# Mutating an antibody Fv against a clostridial XkdX protein

The target is a small XkdX family protein from Clostridium.

Target sequence: MTKILENLINNKYYSTKEEVEQKLNVFFAFNVLTQEEYTKLMQLVEEKYKESVVEDNKQEEATA

Starting Fv: VH: EVQLVQSGAEVKKPGESLKISCKGSGYNFTMSLIGWVRQMPGKGLEWMGIIFILDNLIRYSPSFQGQVTISADKSITTAYLQWSSLKASDTAMYYCARIEVEKDLIAFDLWGQGTLVTVSS VL: DIVMTQTPLSSPVTLGQPASISCRSSQSLVDDFGYTYLSWLQQRPGQPPRLLIYEASDRFSGVPDRFSGSGAGTDFTLKISRVEAEDVGVYYCMQTYKLPYTFGGGTKVEIK

Predicted structure:
Amino acid sequence: MTKILENLINNKYYSTKEEVEQKLNVFFAFNVLTQEEYTKLMQLVEEKYKESVVEDNKQEEATA
Amino acid sequence: EVQLVQSGAEVKKPGESLKISCKGSGYNFTMSLIGWVRQMPGKGLEWMGIIFILDNLIRYSPSFQGQVTISADKSITTAYLQWSSLKASDTAMYYCARIEVEKDLIAFDLWGQGTLVTVSS
Amino acid sequence: DIVMTQTPLSSPVTLGQPASISCRSSQSLVDDFGYTYLSWLQQRPGQPPRLLIYEASDRFSGVPDRFSGSGAGTDFTLKISRVEAEDVGVYYCMQTYKLPYTFGGGTKVEIK
């Protein structure tokens, strides 16, 4: 499970951080993910989507 | 039996539309990704795009973005590849292939038999 | 895009002798967690591809043990220890690390 979800997160398959977090929450709630896997993936989401938010903010500032 | 079964061969003229199908059976189709791969006559394999069935999340190869549409219908466990206007250069064999999320394998471990599309004037 | 380069283009082999196929990627296929996103596919004449090896070295279920994969980072090898008649076909490496996913150009294994 974690390898496929890591790949999806790293490749930004999900458009927004909220969308991927909701998916991980559902997988955890239905025991598709262990607690360790969930924690690891949530940290990856923070790193990858934090970078995206920073880039989006830079673009918005440049165009505004 | 675990399989991907594709729709039959197609002979078309340039400008016509086409929708080919890939039906998964014997496994949890919803918890899988279906990729589409082109093989032009005598050539290698080209990845066209992929769909995560659960979320209907679609990503295209830049070479195919805007040229095809990938979709799926969970209720009949079927994925689709679609052209609005075929070109002669679309003549090829088209494969669907699966990544199964529960196996945690980032590889295409199951392949359809292929759909030959011939486009000629 | 990650470019996958296979050598040789063609590998004629005597039955029962080994074959070795190389695949090189233009960038590392290893993620921050140590996973390698390299697979090997076999396409027999007139058939769809099938998975042989995943994660560079792990043999897929039902694949004979004469097939082995090795390598790390950017440099990968598929070996067939004793080529059989049924091993004739085209072999592809594929990366599923970064979009767009890409294949090597293929290596034709044939009996001489």

The site takes in the target's N-terminal helix, from T2 to N11, the following loop with Y13 and Y14, and helical residues further along, including K23, F27, K40 and L44. Numbering runs sequentially along each chain, not by an antibody scheme. All structures and binding effects here are computed, not measured.

## Heavy-chain D104H

Heavy-chain D104H is predicted to bind worse than the starting design, our initial running best. The CDR-H3 aspartate hydrogen-bonds to the target backbone from M1 through I4, where a carboxylate suits the exposed amides of a helix's first turn. Histidine probably cannot cap the helix this way, though the mutant has no reliable model.

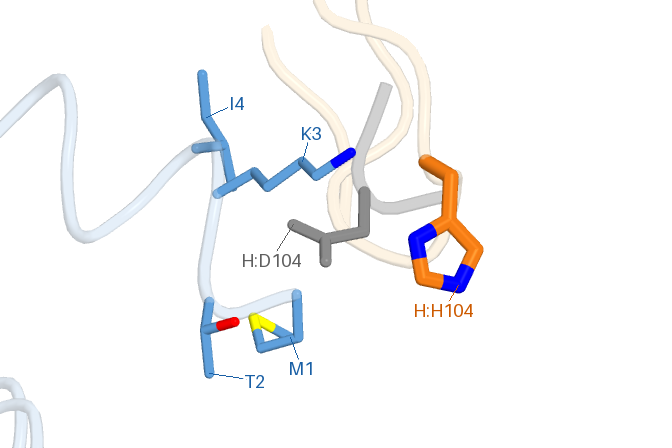
Heavy-chain D104H, with the old side chain in gray, the new in orange, and target M1, T2, K3 and I4 in blue. These views use one predicted model apiece and draw its polar contacts as dashes; the text follows the consensus of the predictions, so the two can differ.

## Heavy-chain D55Y + light-chain E55Q

Computed binding goes down with heavy-chain D55Y + light-chain E55Q. The aspartate salt-bridges to target K23 and hydrogen-bonds to Y14, while the glutamate pairs with target K3. Losing these charges is a plausible cost, but the mutant's pose is uncertain and the two effects cannot be separated.

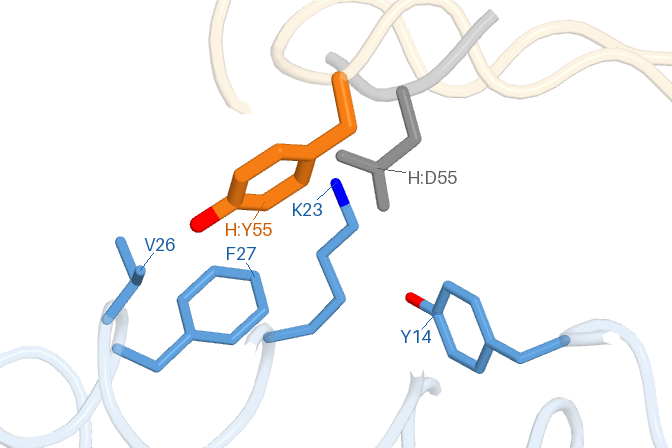
Heavy-chain D55Y beside target Y14, K23, V26 and F27.

## Heavy-chain D104L

Heavy-chain D104L is predicted to be deleterious. Its placement is unresolved, but a hydrocarbon side chain has no way to replace the aspartate's hydrogen bonds to the target's N-terminus.

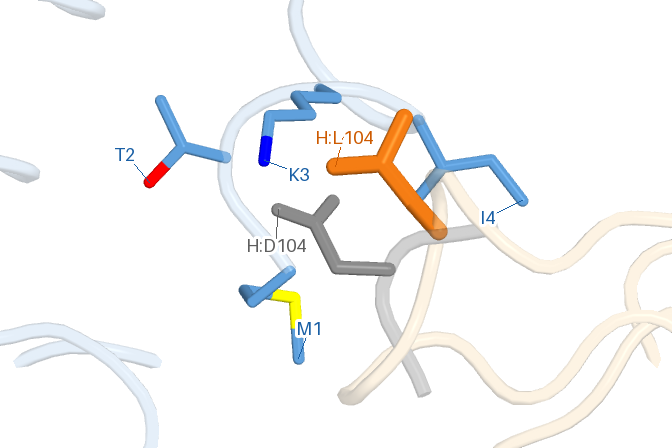
Heavy-chain D104L with target M1 through I4.

## Light-chain L99G

The light-chain L99G mutant is predicted to bind more weakly. In CDR-L3, the leucine lies against target N11 and Y13, and its backbone hydrogen-bonds to N11. No dependable pose emerges, but glycine would give up the side-chain packing and might loosen the loop.

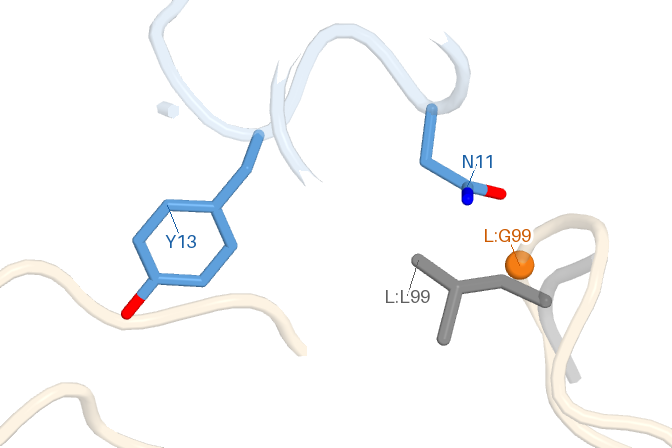
Light-chain L99G near target N11 and Y13.

## Light-chain F33R + T96D

With light-chain F33R + T96D, computed binding goes down. F33 in CDR-L1 rests against target E6, K40 and L44, and the T96 backbone hydrogen-bonds to target N7. Both positions may tolerate charge poorly, but without a trustworthy model or single mutants, neither can be blamed.

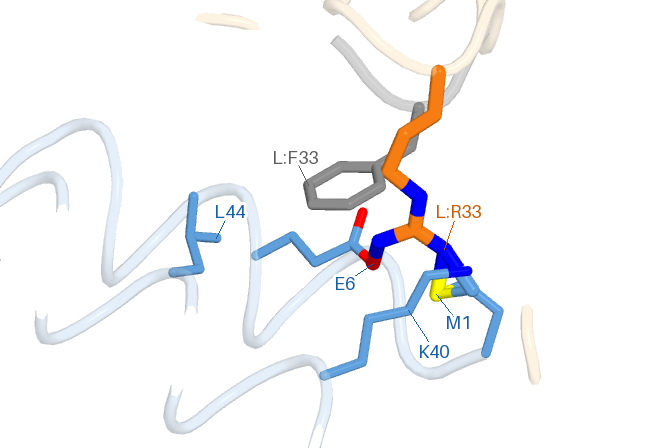
Light-chain F33R among target M1, E6, K40 and L44.

## Heavy-chain I106L

Heavy-chain I106L is predicted to bind better and becomes the running best. The CDR-H3 isoleucine touches target K3, I4 and N7, whereas leucine here touches only N7. Light-chain F33 also loses contact with target L44, and light-chain Y37 with N7. Moving the branch point away from the backbone may ease the fit, but the contacts do not explain the gain.

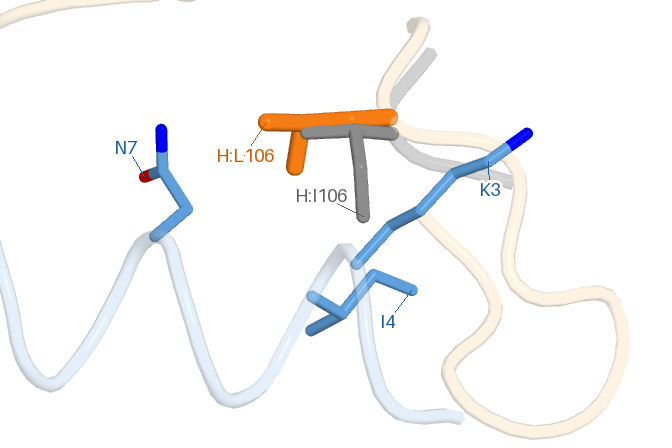
Heavy-chain I106L alongside target K3, I4 and N7.

## Heavy-chain D104F + light-chain Y97H

Heavy-chain D104F + light-chain Y97H is predicted to bind far worse than the running best. Phenylalanine removes the helix-capping carboxylate, and histidine replaces a residue whose backbone bonds to target N7 and N11. The complex cannot be modelled with confidence. The earlier D104 mutants make the lost cap a likely contributor, without clearing Y97H.

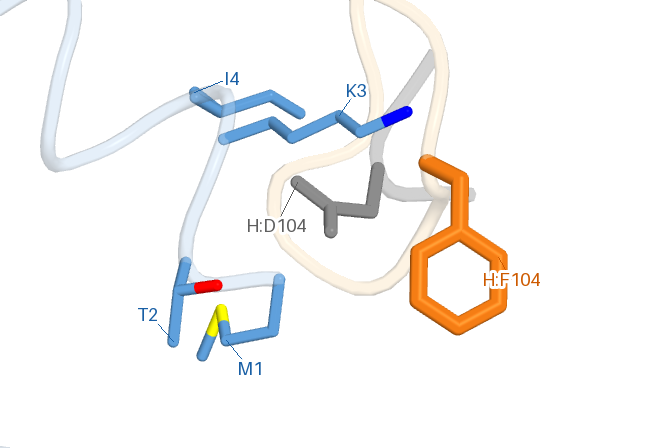
Heavy-chain D104F next to target M1 through I4.

## Heavy-chain F52Y

Computed binding goes up with heavy-chain F52Y, which joins I106L in the running best. Either ring in this CDR-H2 position sits against target L8. Nearby, heavy-chain L33 gains contact with target Y13, while heavy-chain I99 eases off I4. The hydroxyl shows no hydrogen bond to the target, so the benefit may come from subtle repacking.

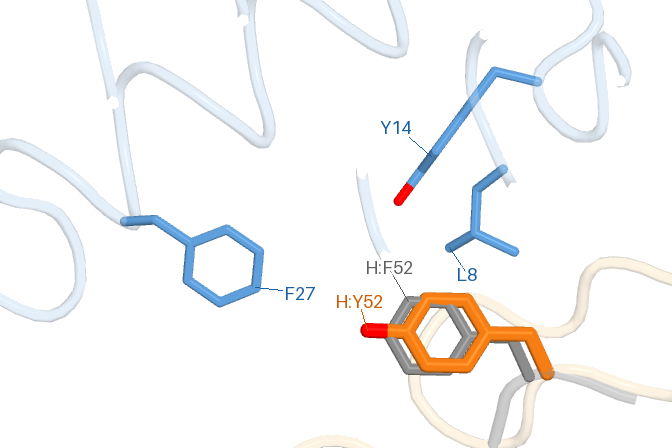
Heavy-chain F52Y with target L8, Y14 and F27.

## Heavy-chain D55L

Heavy-chain D55L is predicted to be strongly deleterious. Leucine resembles aspartate in shape but can form neither the salt bridge to target K23 nor the hydrogen bond to Y14. Although its pose is uncertain, this single mutation suggests that those polar contacts matter in their own right.

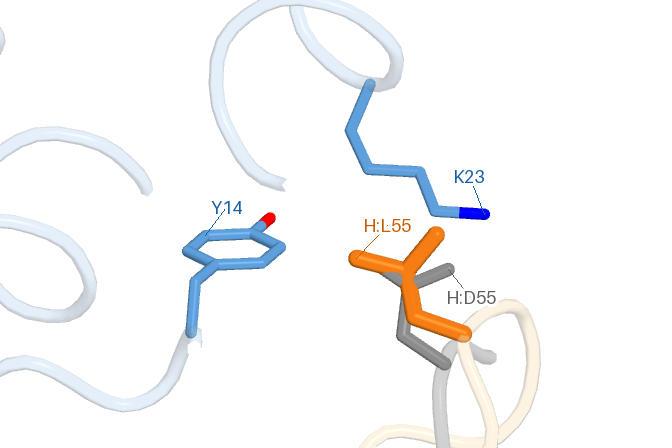
Heavy-chain D55L beside target Y14 and K23.

## Heavy-chain L106S

Heavy-chain L106S is predicted to be roughly neutral, and leucine stays. In the running best, leucine contacts target I4 and N7, whereas serine contacts K3. Other packing appears, heavy-chain M31 and I99 on target F27 and I4 respectively and light-chain Y37 on N7, perhaps offsetting the smaller side chain.

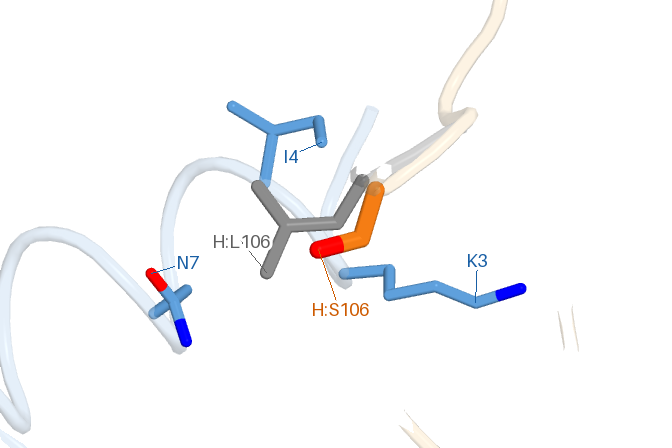
Heavy-chain L106S near target K3, I4 and N7.

## Light-chain D31S + Y97N

The light-chain D31S + Y97N mutant is predicted to bind much more tightly, and both mutations enter the running best. D31 holds a negative charge close to target E6, and serine replaces that likely repulsion with a hydrogen bond. Neighbouring light-chain D32 gains a backbone hydrogen bond to E6 and contact with target L44, while heavy-chain D104 now packs against T2.

N97 keeps the tyrosine's backbone bonds to target N7 and N11. Charge relief is the more obvious explanation, but neither mutation is tested alone, so the gain belongs to the pair.

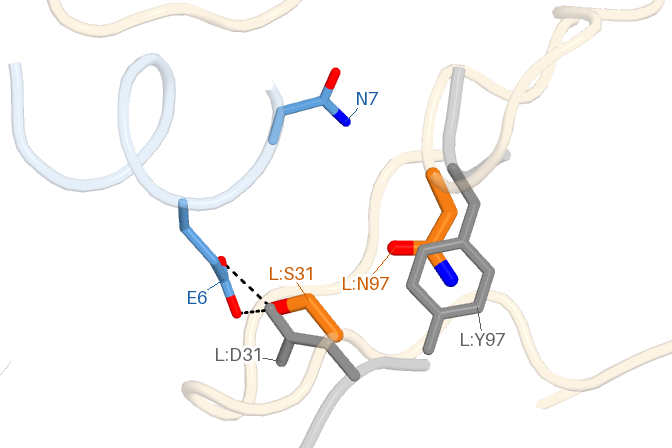
Light-chain D31S + Y97N with target E6 and N7.

## Heavy-chain L57V + light-chain L99G

Computed binding goes down sharply with heavy-chain L57V + light-chain L99G. Valine still reaches target Y13 and Y14. Glycine keeps the backbone bond to target N11 but loses the packing against N11 and Y13, and heavy-chain R59 loses its bond to the N11 backbone. This fits the earlier cost of L99G alone, though the shorter valine may add to it.

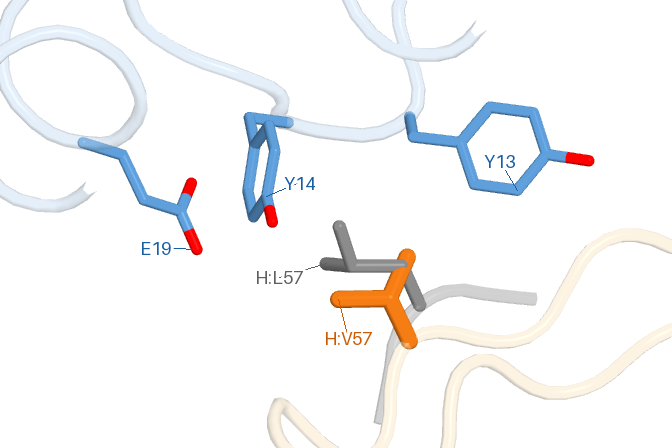
Heavy-chain L57V among target Y13, Y14 and E19.

## Light-chain T96S + K98E

Light-chain T96S + K98E leaves computed binding essentially unchanged and is not kept. Position 96 bonds to target N7 through its backbone, which serine preserves. Position 98 only grazes target N11 with either charge, which may be why the reversal is tolerated.

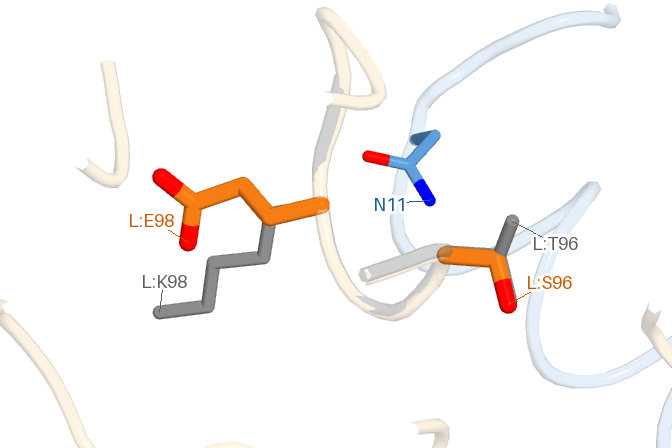
Light-chain T96S + K98E near target N11.

## Heavy-chain I99T

Heavy-chain I99T is predicted to bind worse. Neither side chain makes much contact with target I4, so the effect is probably indirect. Heavy-chain L33 and D104 lose their packing against target Y13 and T2 respectively, and light-chain D32 brings its charge near E6. A new bond from light-chain Y37 to the target K3 backbone apparently does not compensate.

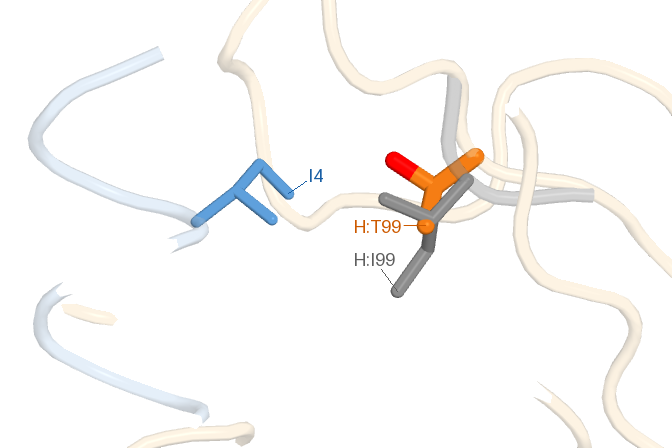
Heavy-chain I99T beside target I4.

## Light-chain K98E + L99F

Weaker binding is predicted for light-chain K98E + L99F. Phenylalanine retains the leucine's contacts with target N11 and Y13, and position 98 stays peripheral, so the contacts offer no explanation. Since K98E was tolerated alongside T96S, a poorer fit of the bulky ring is plausible but unproven.

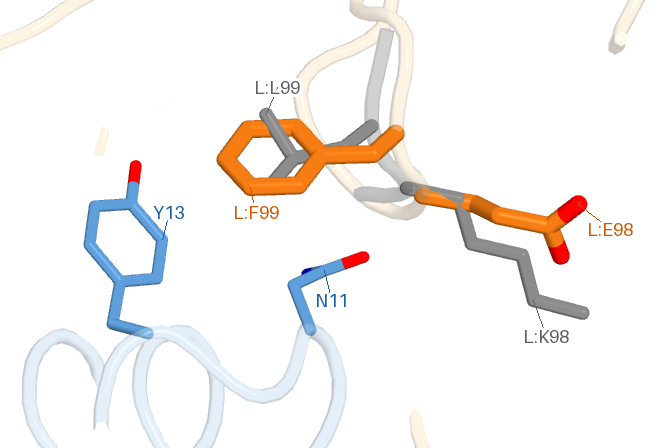
Light-chain K98E + L99F with target N11 and Y13.

## Heavy-chain F52Y + I106L with light-chain D31S + Y97N

The best design overall carries these four mutations. It is predicted to bind far better than the start, and its interface is modelled with confidence.

Final Fv: VH: EVQLVQSGAEVKKPGESLKISCKGSGYNFTMSLIGWVRQMPGKGLEWMGIIYILDNLIRYSPSFQGQVTISADKSITTAYLQWSSLKASDTAMYYCARIEVEKDLLAFDLWGQGTLVTVSS VL: DIVMTQTPLSSPVTLGQPASISCRSSQSLVSDFGYTYLSWLQQRPGQPPRLLIYEASDRFSGVPDRFSGSGAGTDFTLKISRVEAEDVGVYYCMQTNKLPYTFGGGTKVEIK

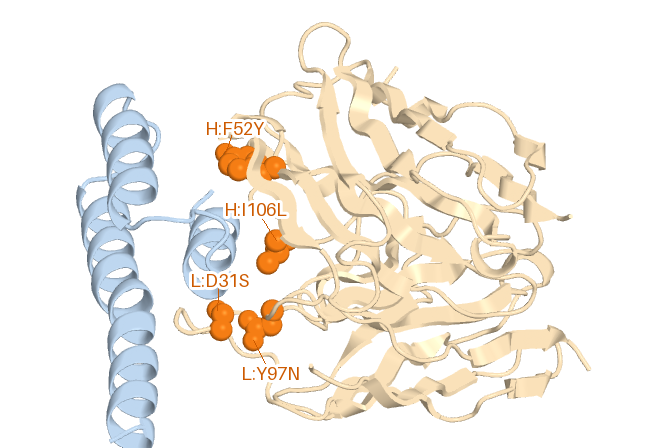
The whole final complex, with the target in pale blue, the binder in pale orange, and side chains that differ from the start as orange spheres.

## What this target wants from a binder

The predictions favor aspartate at two heavy-chain positions: 104, capping the target's N-terminal helix, and 55, engaging target K23 and Y14. Near target E6, they favor a small neutral hydrogen-bonding residue, light-chain S31, at least in combination with N97.

Around target Y13, they favor aliphatic packing, with leucine at light-chain 99 and heavy-chain L33, I50 and L57 alongside. Tyrosine is preferred to phenylalanine at heavy-chain 52, against target L8. Light-chain 96, 97 and 99 hold target N7 and N11 through backbone bonds, leaving some side-chain freedom at 96 and 97. Heavy-chain 106 does better with leucine than isoleucine, yet serine serves about as well as leucine, so bulk seems unnecessary there.

The changes to avoid, by these predictions, are aromatic or hydrophobic replacements for either key aspartate, glycine and possibly phenylalanine at light-chain 99, threonine at heavy-chain 99, and probably any carboxylate pointing at target E6.